Substitutions in a nanobody against an Anaerostipes DUF6673 protein

An asparagine on a helix of the target offers an amide that can both donate and accept hydrogen bonds, and the starting nanobody lays its CDR2 loop against it. The target is a DUF6673 domain-containing protein from Anaerostipes. Every structure and binding outcome here is computed rather than measured.

Target sequence: MSQRDDIRIWKINGQEFEFDLADADVLESMLKTFEIMDEEQKKLQKAGATVAFVRDYCNTYYRMFDNLFGPGTGDKIFGGKHNIRVCEETADDFIAFANRQVEKVNQRRNAKNQKYYPGKNQKNKSKYYGNRR

Starting nanobody: QVQLQESGGGLVQAGGSLRLSCAASERTSSIKAMGWFRQAPGREREFLAQIGRILPLTYYAESVKDRTTISRDNAKNTVYLEMNNLNADDTGIYFCAAGSSNDIEDPDDVDYWGQGTQVTVSS

Structure prediction before any mutation:
Amino acid sequence: MSQRDDIRIWKINGQEFEFDLADADVLESMLKTFEIMDEEQKKLQKAGATVAFVRDYCNTYYRMFDNLFGPGTGDKIFGGKHNIRVCEETADDFIAFANRQVEKVNQRRNAKNQKYYPGKNQKNKSKYYGNRR
Amino acid sequence: QVQLQESGGGLVQAGGSLRLSCAASERTSSIKAMGWFRQAPGREREFLAQIGRILPLTYYAESVKDRTTISRDNAKNTVYLEMNNLNADDTGIYFCAAGSSNDIEDPDDVDYWGQGTQVTVSS
């Protein structure tokens, strides 16, 4: 592991985080985390520009990384700073990293002609898993 | 409220390729998947392909998987369909679709439809 070969390790600001979309819990966490963040940011846009908007918006990224990698992760990555550009650029970096894994998942599933299973979840997600019904 | 606009339809020679685009009017947190259907005259809408919004996980109908590619450009809120080796059976109206489910293969799970773009394959 002397190069940047490990597709499962996200490196940012001297930190390293394991993230493996082949793990059902990781996949589920990713999908839920971004759904939550999207809802939080939607509420902020609906409330309009306030004195606290910049801080509140950045905090959605802190929570995103805390949800993905555990409490305190946002503090480790952002160092207590609330800079919109830094938050967005960091998230873009993570998304690019995650997408490299998605390409491999798609290749394997296309070869098997199977939908990808995001985990053993609730019934309301069963349509993606329940092709046999 | 999301509006979907397809483009890239028209007349194509048999053996040729189509490249369709679908632009969403806005990014919305409720949409989890986007995809493509088609409808030949007198037939039901047929699922072709879908791609996830958060993660670009793809899925294709078995009948077209070997000649079809779905992709996206997040910066433009746009998804693309490329289909090769067209034949007369590919003639129909191609619809962009989006849903709040991760799985939109069933048209009942589609929340937003585009108006459709005609593709006609000549021999």

Numbering runs sequentially along each chain, without an antibody scheme, which makes that asparagine N106. The best design so far is called the incumbent, beginning with the starting nanobody.

Trial 1. Does S29T/D103R sacrifice binding strength? Prediction: yes, a great deal. In the incumbent, S29 in CDR1 touches target D38 and hydrogen-bonds to E39, while D103 in CDR3 forms a salt bridge with target K115. The variant cannot be placed reliably. Arginine facing lysine may be repelled, but neither substitution is tested alone, and both are dropped.

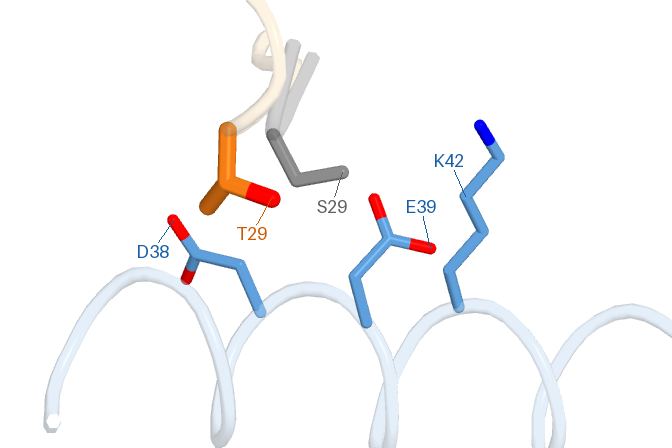
S29T overlaid on the earlier pose, with the old side chain gray, the new one orange, and target D38, E39 and K42 blue. These views use one predicted model apiece and draw its polar contacts as dashes; the text counts only contacts that most of the models share.

Trial 2. How does Y59R stack up against the incumbent on binding? Prediction: behind it. Binder Y59 in CDR2 rests against target Q114 and K115, and with arginine no dependable pose emerges. Trading a flat ring for a positive charge beside a lysine is a plausible cause. Tyrosine stays.

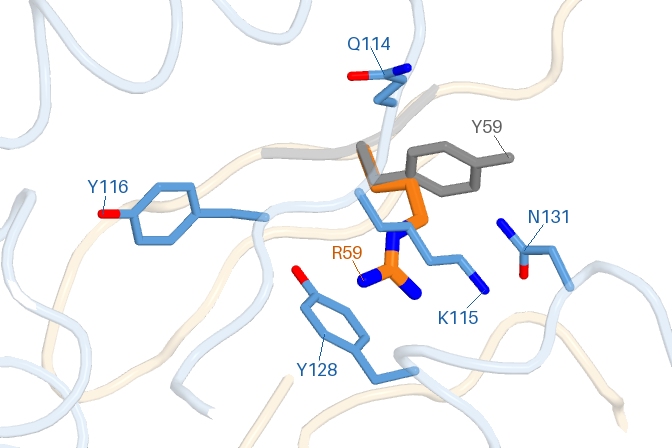
Y59R overlaid on the earlier pose, near target Q114, K115 and Y116.

Trial 3. Which direction does binding move with P56L/E105D? Prediction: upward. Binder P56 lies against target N99 and V102, with a backbone hydrogen bond to N106. Leucine gives up V102 but adds a backbone bond to N99, perhaps using the amide hydrogen that proline lacks. The pose shifts, and binder I54 also gains a backbone bond to target N99 while leaving L31. Binder D105 retains the salt bridge to target K115. The pair is carried forward, its separate effects unresolved by this trial.

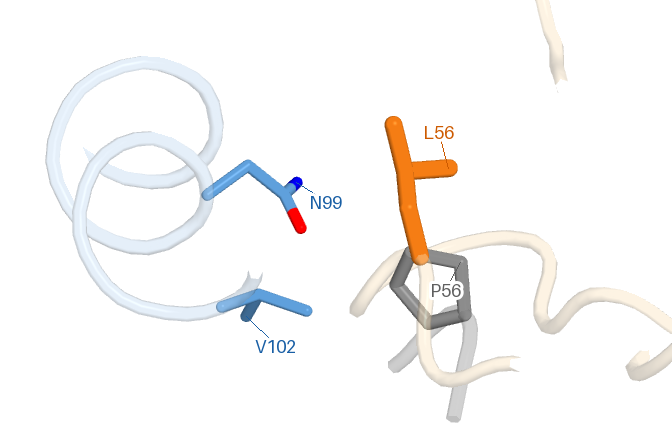
P56L beside target N99 and V102.

Trial 4. Does S29F/I54M leave binding intact? Prediction: no, it impairs binding severely. Binder S29 only grazes target D38, whereas binder I54 sits against target F34 and I95. The variant has no trustworthy placement, so crowding by the new ring cannot be told apart from a poor fit of methionine. Neither is kept.

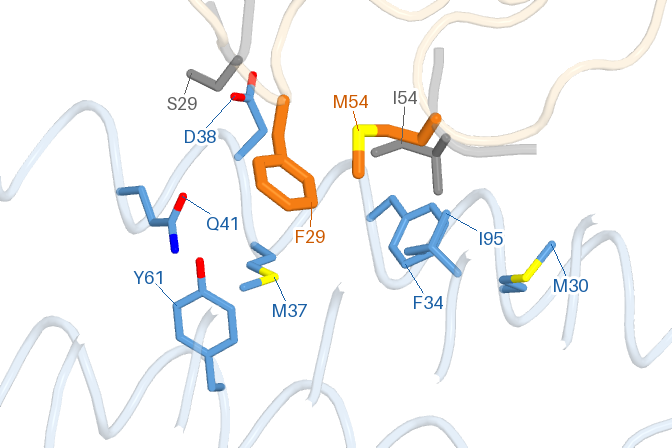
S29F/I54M with target F34, D38 and I95.

Trial 5. Does A33V sacrifice binding strength? Prediction: no, strength improves. Neither alanine nor valine at this CDR1 position makes lasting contact with the target, so the contacts do not explain the gain. The larger side chain might steady the nanobody's own loops. V33 joins the incumbent.

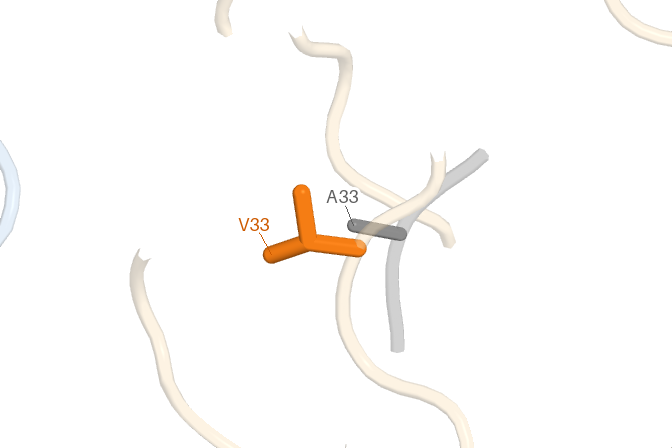
A33V, with no target residue close enough to draw.

Trial 6. How does I54Y/L56P compare with the incumbent on binding? Prediction: far behind it. Like isoleucine, binder Y54 touches target F34, and it adds contact with E35 and a hydrogen bond to D38. Binder R27 also pairs with that aspartate. Yet both substituted positions lose their backbone bonds to target N99, which may outweigh the new contacts. The incumbent stands.

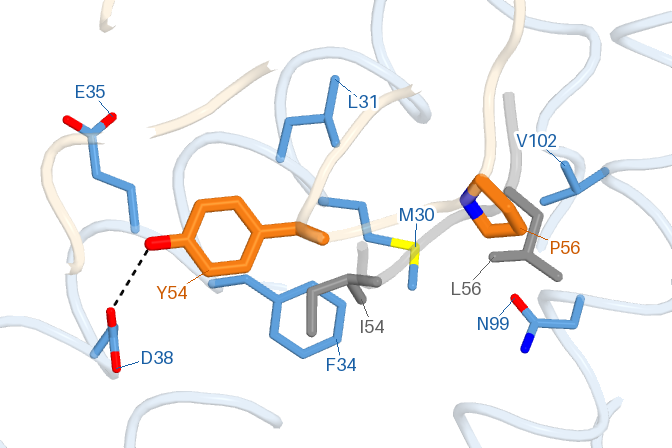
I54Y/L56P with target F34, E35, D38 and N99.

Trial 7. Which way does binding move with I54F/L57A? Prediction: sharply downward. Binder I54 and L57 cover target F34 and V102 respectively, and the variant finds no convincing pose. A rigid ring may fit badly, or alanine may be too short to cover a hydrophobic surface. Both substitutions are discarded.

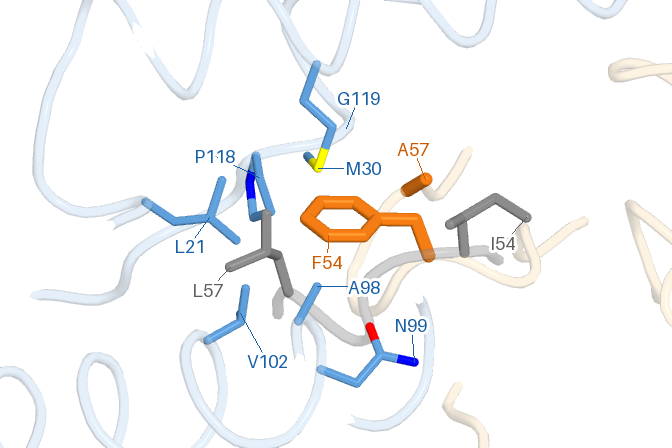
I54F/L57A with target L21, M30, N99 and V102.

Trial 8. Does N102R leave binding intact? Prediction: yes, and it improves it. Binder N102 in CDR3 merely brushes target Y117, P118 and G119. Arginine instead forms salt bridges with target E28 and E35 and lies against L31. A long chain with a positive tip seems well suited to a helix face where acids flank a leucine, even though binder K32 loses its own bridge to target E35. R102 is carried forward.

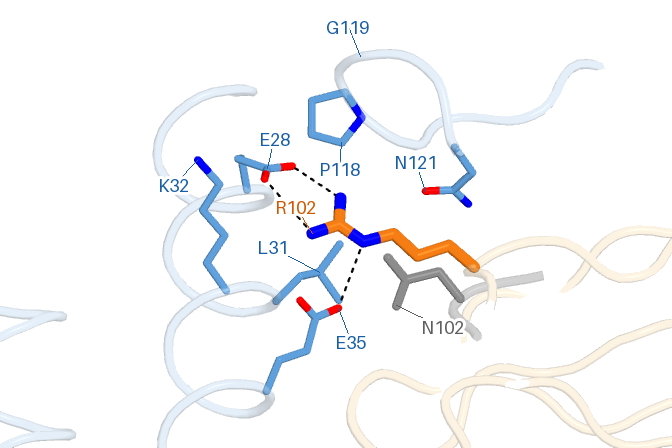
N102R with target E28, L31 and E35.

Trial 9. Does L57S sacrifice binding strength? Prediction: yes, heavily. In this incumbent, binder L57 leans on target V105, and the serine variant cannot be positioned with confidence. A small polar group probably cannot replace leucine against valine, a reading consistent with the earlier pair containing L57A. Leucine stays.

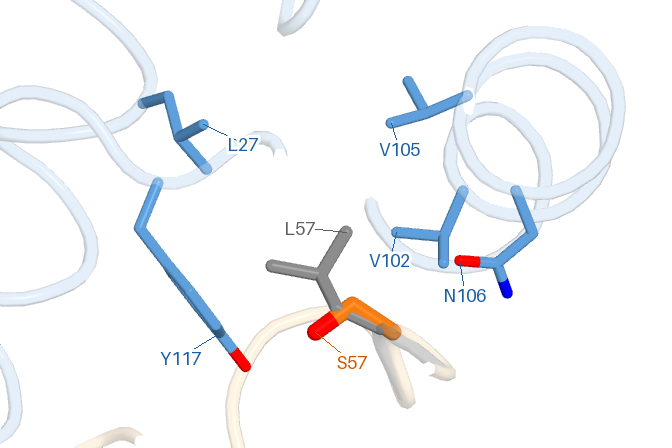
L57S overlaid on the earlier pose, near target V102, V105 and N106.

Trial 10. How does T58L stack up against the incumbent on binding? Prediction: far behind it. Binder T58 makes backbone hydrogen bonds with target N106 and R109, and its side chain both touches and hydrogen-bonds to N106. Leucine yields no reliable pose, perhaps because it brings hydrocarbon bulk into a polar spot. It is not kept.

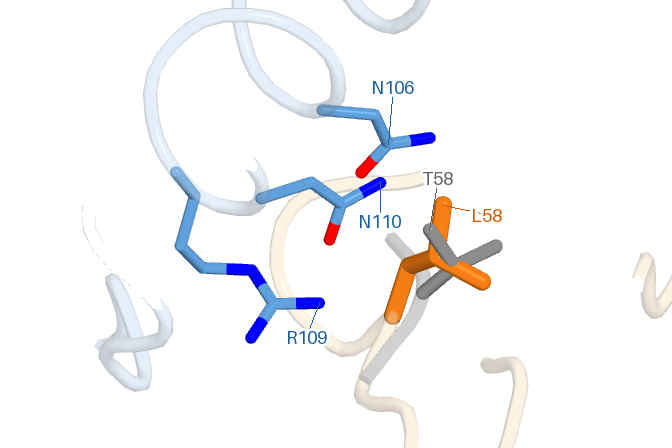
T58L overlaid on the earlier pose, near target N106, R109 and N110.

Trial 11. Which direction does binding move with I54R? Prediction: nowhere; it stays about flat. Arginine preserves the contact with target F34 and the backbone bond to N99, and adds a salt bridge to D38. Binder E62 also comes against target N113. The cost of drawing a charge out of water may cancel these gains. The incumbent keeps isoleucine.

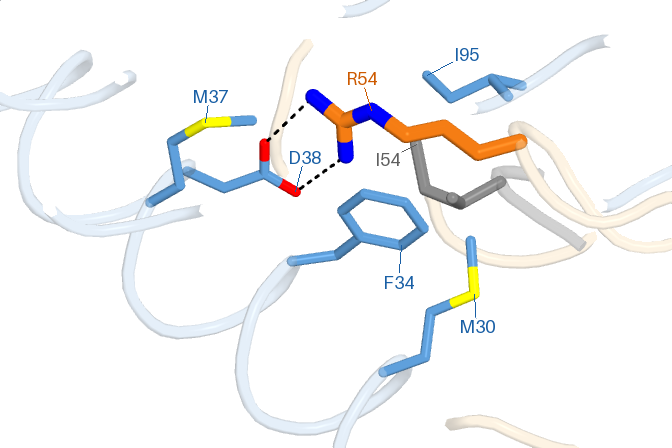
I54R with target F34, D38 and I95.

Trial 12. Does S100K leave binding intact? Prediction: yes, essentially untouched. Neither side chain at this CDR3 position engages the target steadily, so the new charge appears to have no partner. Binder S29 slips away from target D38 at little apparent cost. Serine is retained.

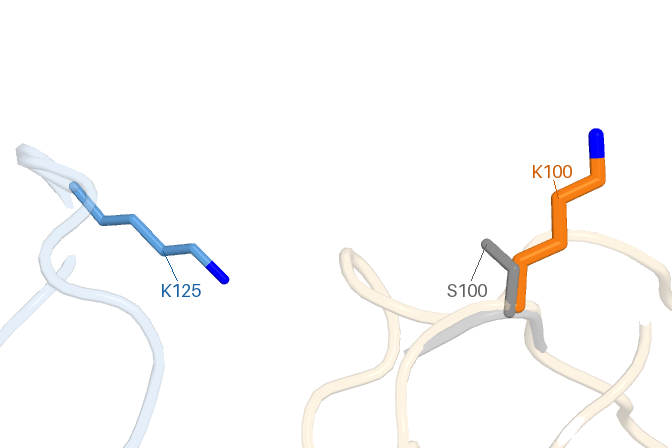
S100K near target K125.

Trial 13. Does R102I sacrifice binding strength? Prediction: yes, strength is lost. The salt bridges to target E28 and E35 disappear along with the L31 contact, and isoleucine settles against target Y117. The pose shifts and binder D109 pairs with target K123, apparently too little to compensate. Arginine remains.

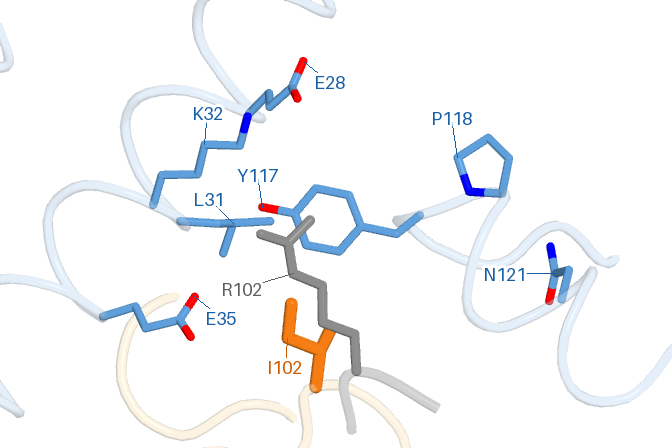
R102I with target E28, L31, E35 and Y117.

Trial 14. How does T58H fare against the incumbent on binding? Prediction: it falls behind. Histidine maintains threonine's interactions with target N106 and adds a hydrogen bond to N110, but loses the backbone bond to R109. Its ring may keep the binder's main chain from seating as closely. Threonine stays.

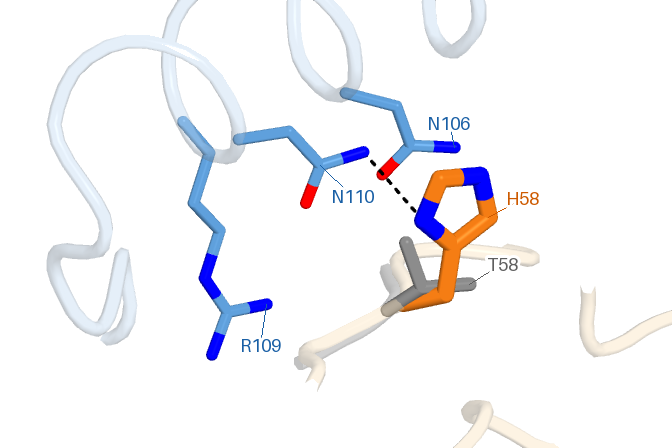
T58H with target N106, R109 and N110.

Trial 15. Which way does binding move with L56P? Prediction: steeply downward. Proline regains contact with target V102, but binder positions 54 and 56 both lose their backbone bonds to target N99. As the pose shifts, binder L57 leaves target V105, and binder T58 loses its side-chain bond to target N106. This reversal isolates position 56 and suggests that proline, rigid and lacking an amide hydrogen, upsets the whole loop. It could also account for trial 6 without any harm from tyrosine. Leucine is retained.

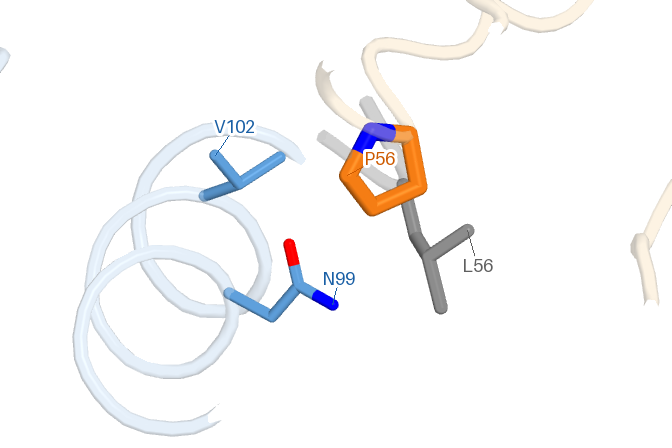
L56P beside target N99 and V102.

Trial 16. Does L55S/L56W leave binding intact? Prediction: no, binding is greatly impaired. Binder L55 nestles among target L21, M30 and V102, while binder L56 bonds to target N99 and N106. The variant's placement is uncertain. Serine may leave the hydrophobic cluster unfilled, or tryptophan may crowd the helix, and both are set aside.

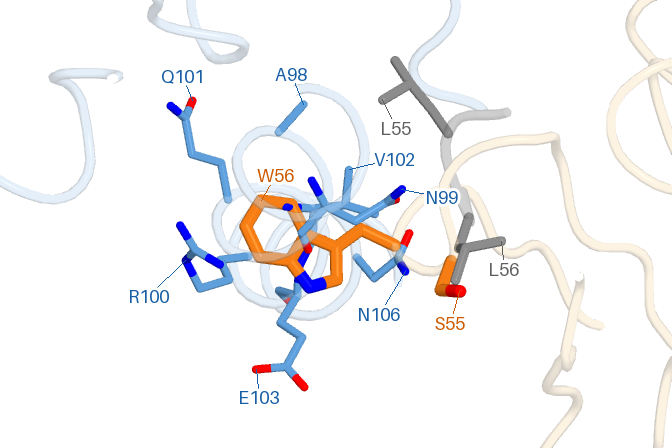
L55S/L56W overlaid on the earlier pose, near target N99, V102 and N106.

Trial 17. Does T58Q sacrifice binding strength? Prediction: no, strength is roughly preserved. Glutamine lacks threonine's side-chain bond to target N106, yet still touches it and holds the backbone bonds to N106 and R109. The pose shifts, bringing binder K65 against target N113. The backbone bonds thus seem to matter more than the hydroxyl. With no clear gain, the incumbent stands.

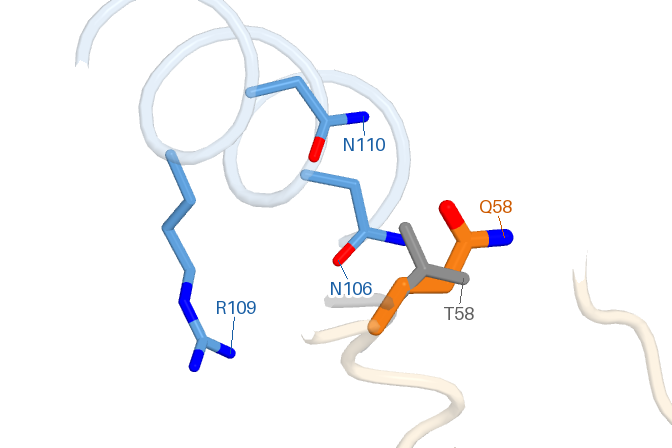
T58Q with target N106, R109 and N110.

Trial 18. How does T58D stack up against the incumbent on binding? Prediction: far behind it. Aspartate keeps the backbone bond to target R109 and adds a salt bridge there, but forfeits the hydrogen bonds to N106. In the shifted pose, binder L57 comes off target V105, and binder Y59 and D103 no longer press against target K115. The charge pair may pull the loop out of line. Threonine stays.

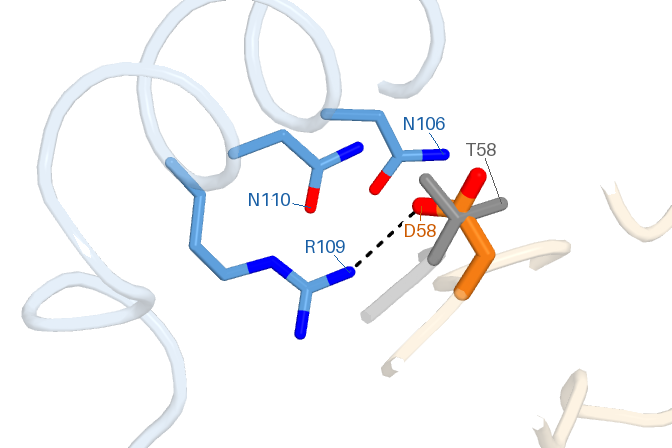
T58D with target N106, R109 and N110.

The best design overall is A33V/P56L/N102R/E105D. It is predicted to bind far better than the starting nanobody, with moderate confidence in the modelled interface.

Final nanobody: QVQLQESGGGLVQAGGSLRLSCAASERTSSIKVMGWFRQAPGREREFLAQIGRILLLTYYAESVKDRTTISRDNAKNTVYLEMNNLNADDTGIYFCAAGSSRDIDDPDDVDYWGQGTQVTVSS

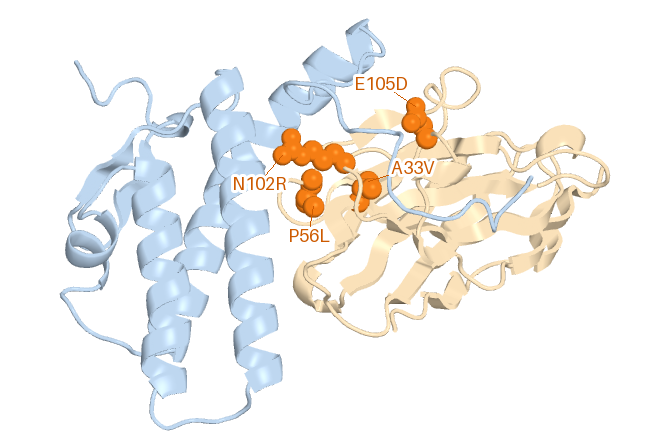
The final complex, with the target pale blue, the binder pale orange, and side chains that differ from the start as orange spheres.

What, then, does this target want from a binder? The predictions favor a CDR2 that makes backbone hydrogen bonds with target N99, N106 and R109. That means leucine over proline at binder position 56, and a neutral polar threonine or glutamine at 58. They also favor leucine at binder position 57 against target V105, and isoleucine or arginine at 54 against target F34. Binder L55 occupies a hydrophobic cluster, though it is never tested alone.

Around this core, the predictions favor binder R102 reaching target E28 and E35, and binder Y59 beside target K115, where the acidic binder residues 103 and 105 also sit. Valine at binder position 33 is favored without steady contact. The predictions argue against serine at 57, arginine at 59, isoleucine at 102, and leucine, histidine or aspartate at 58, and more broadly against gaining a side-chain contact at the expense of the loop's backbone bonds.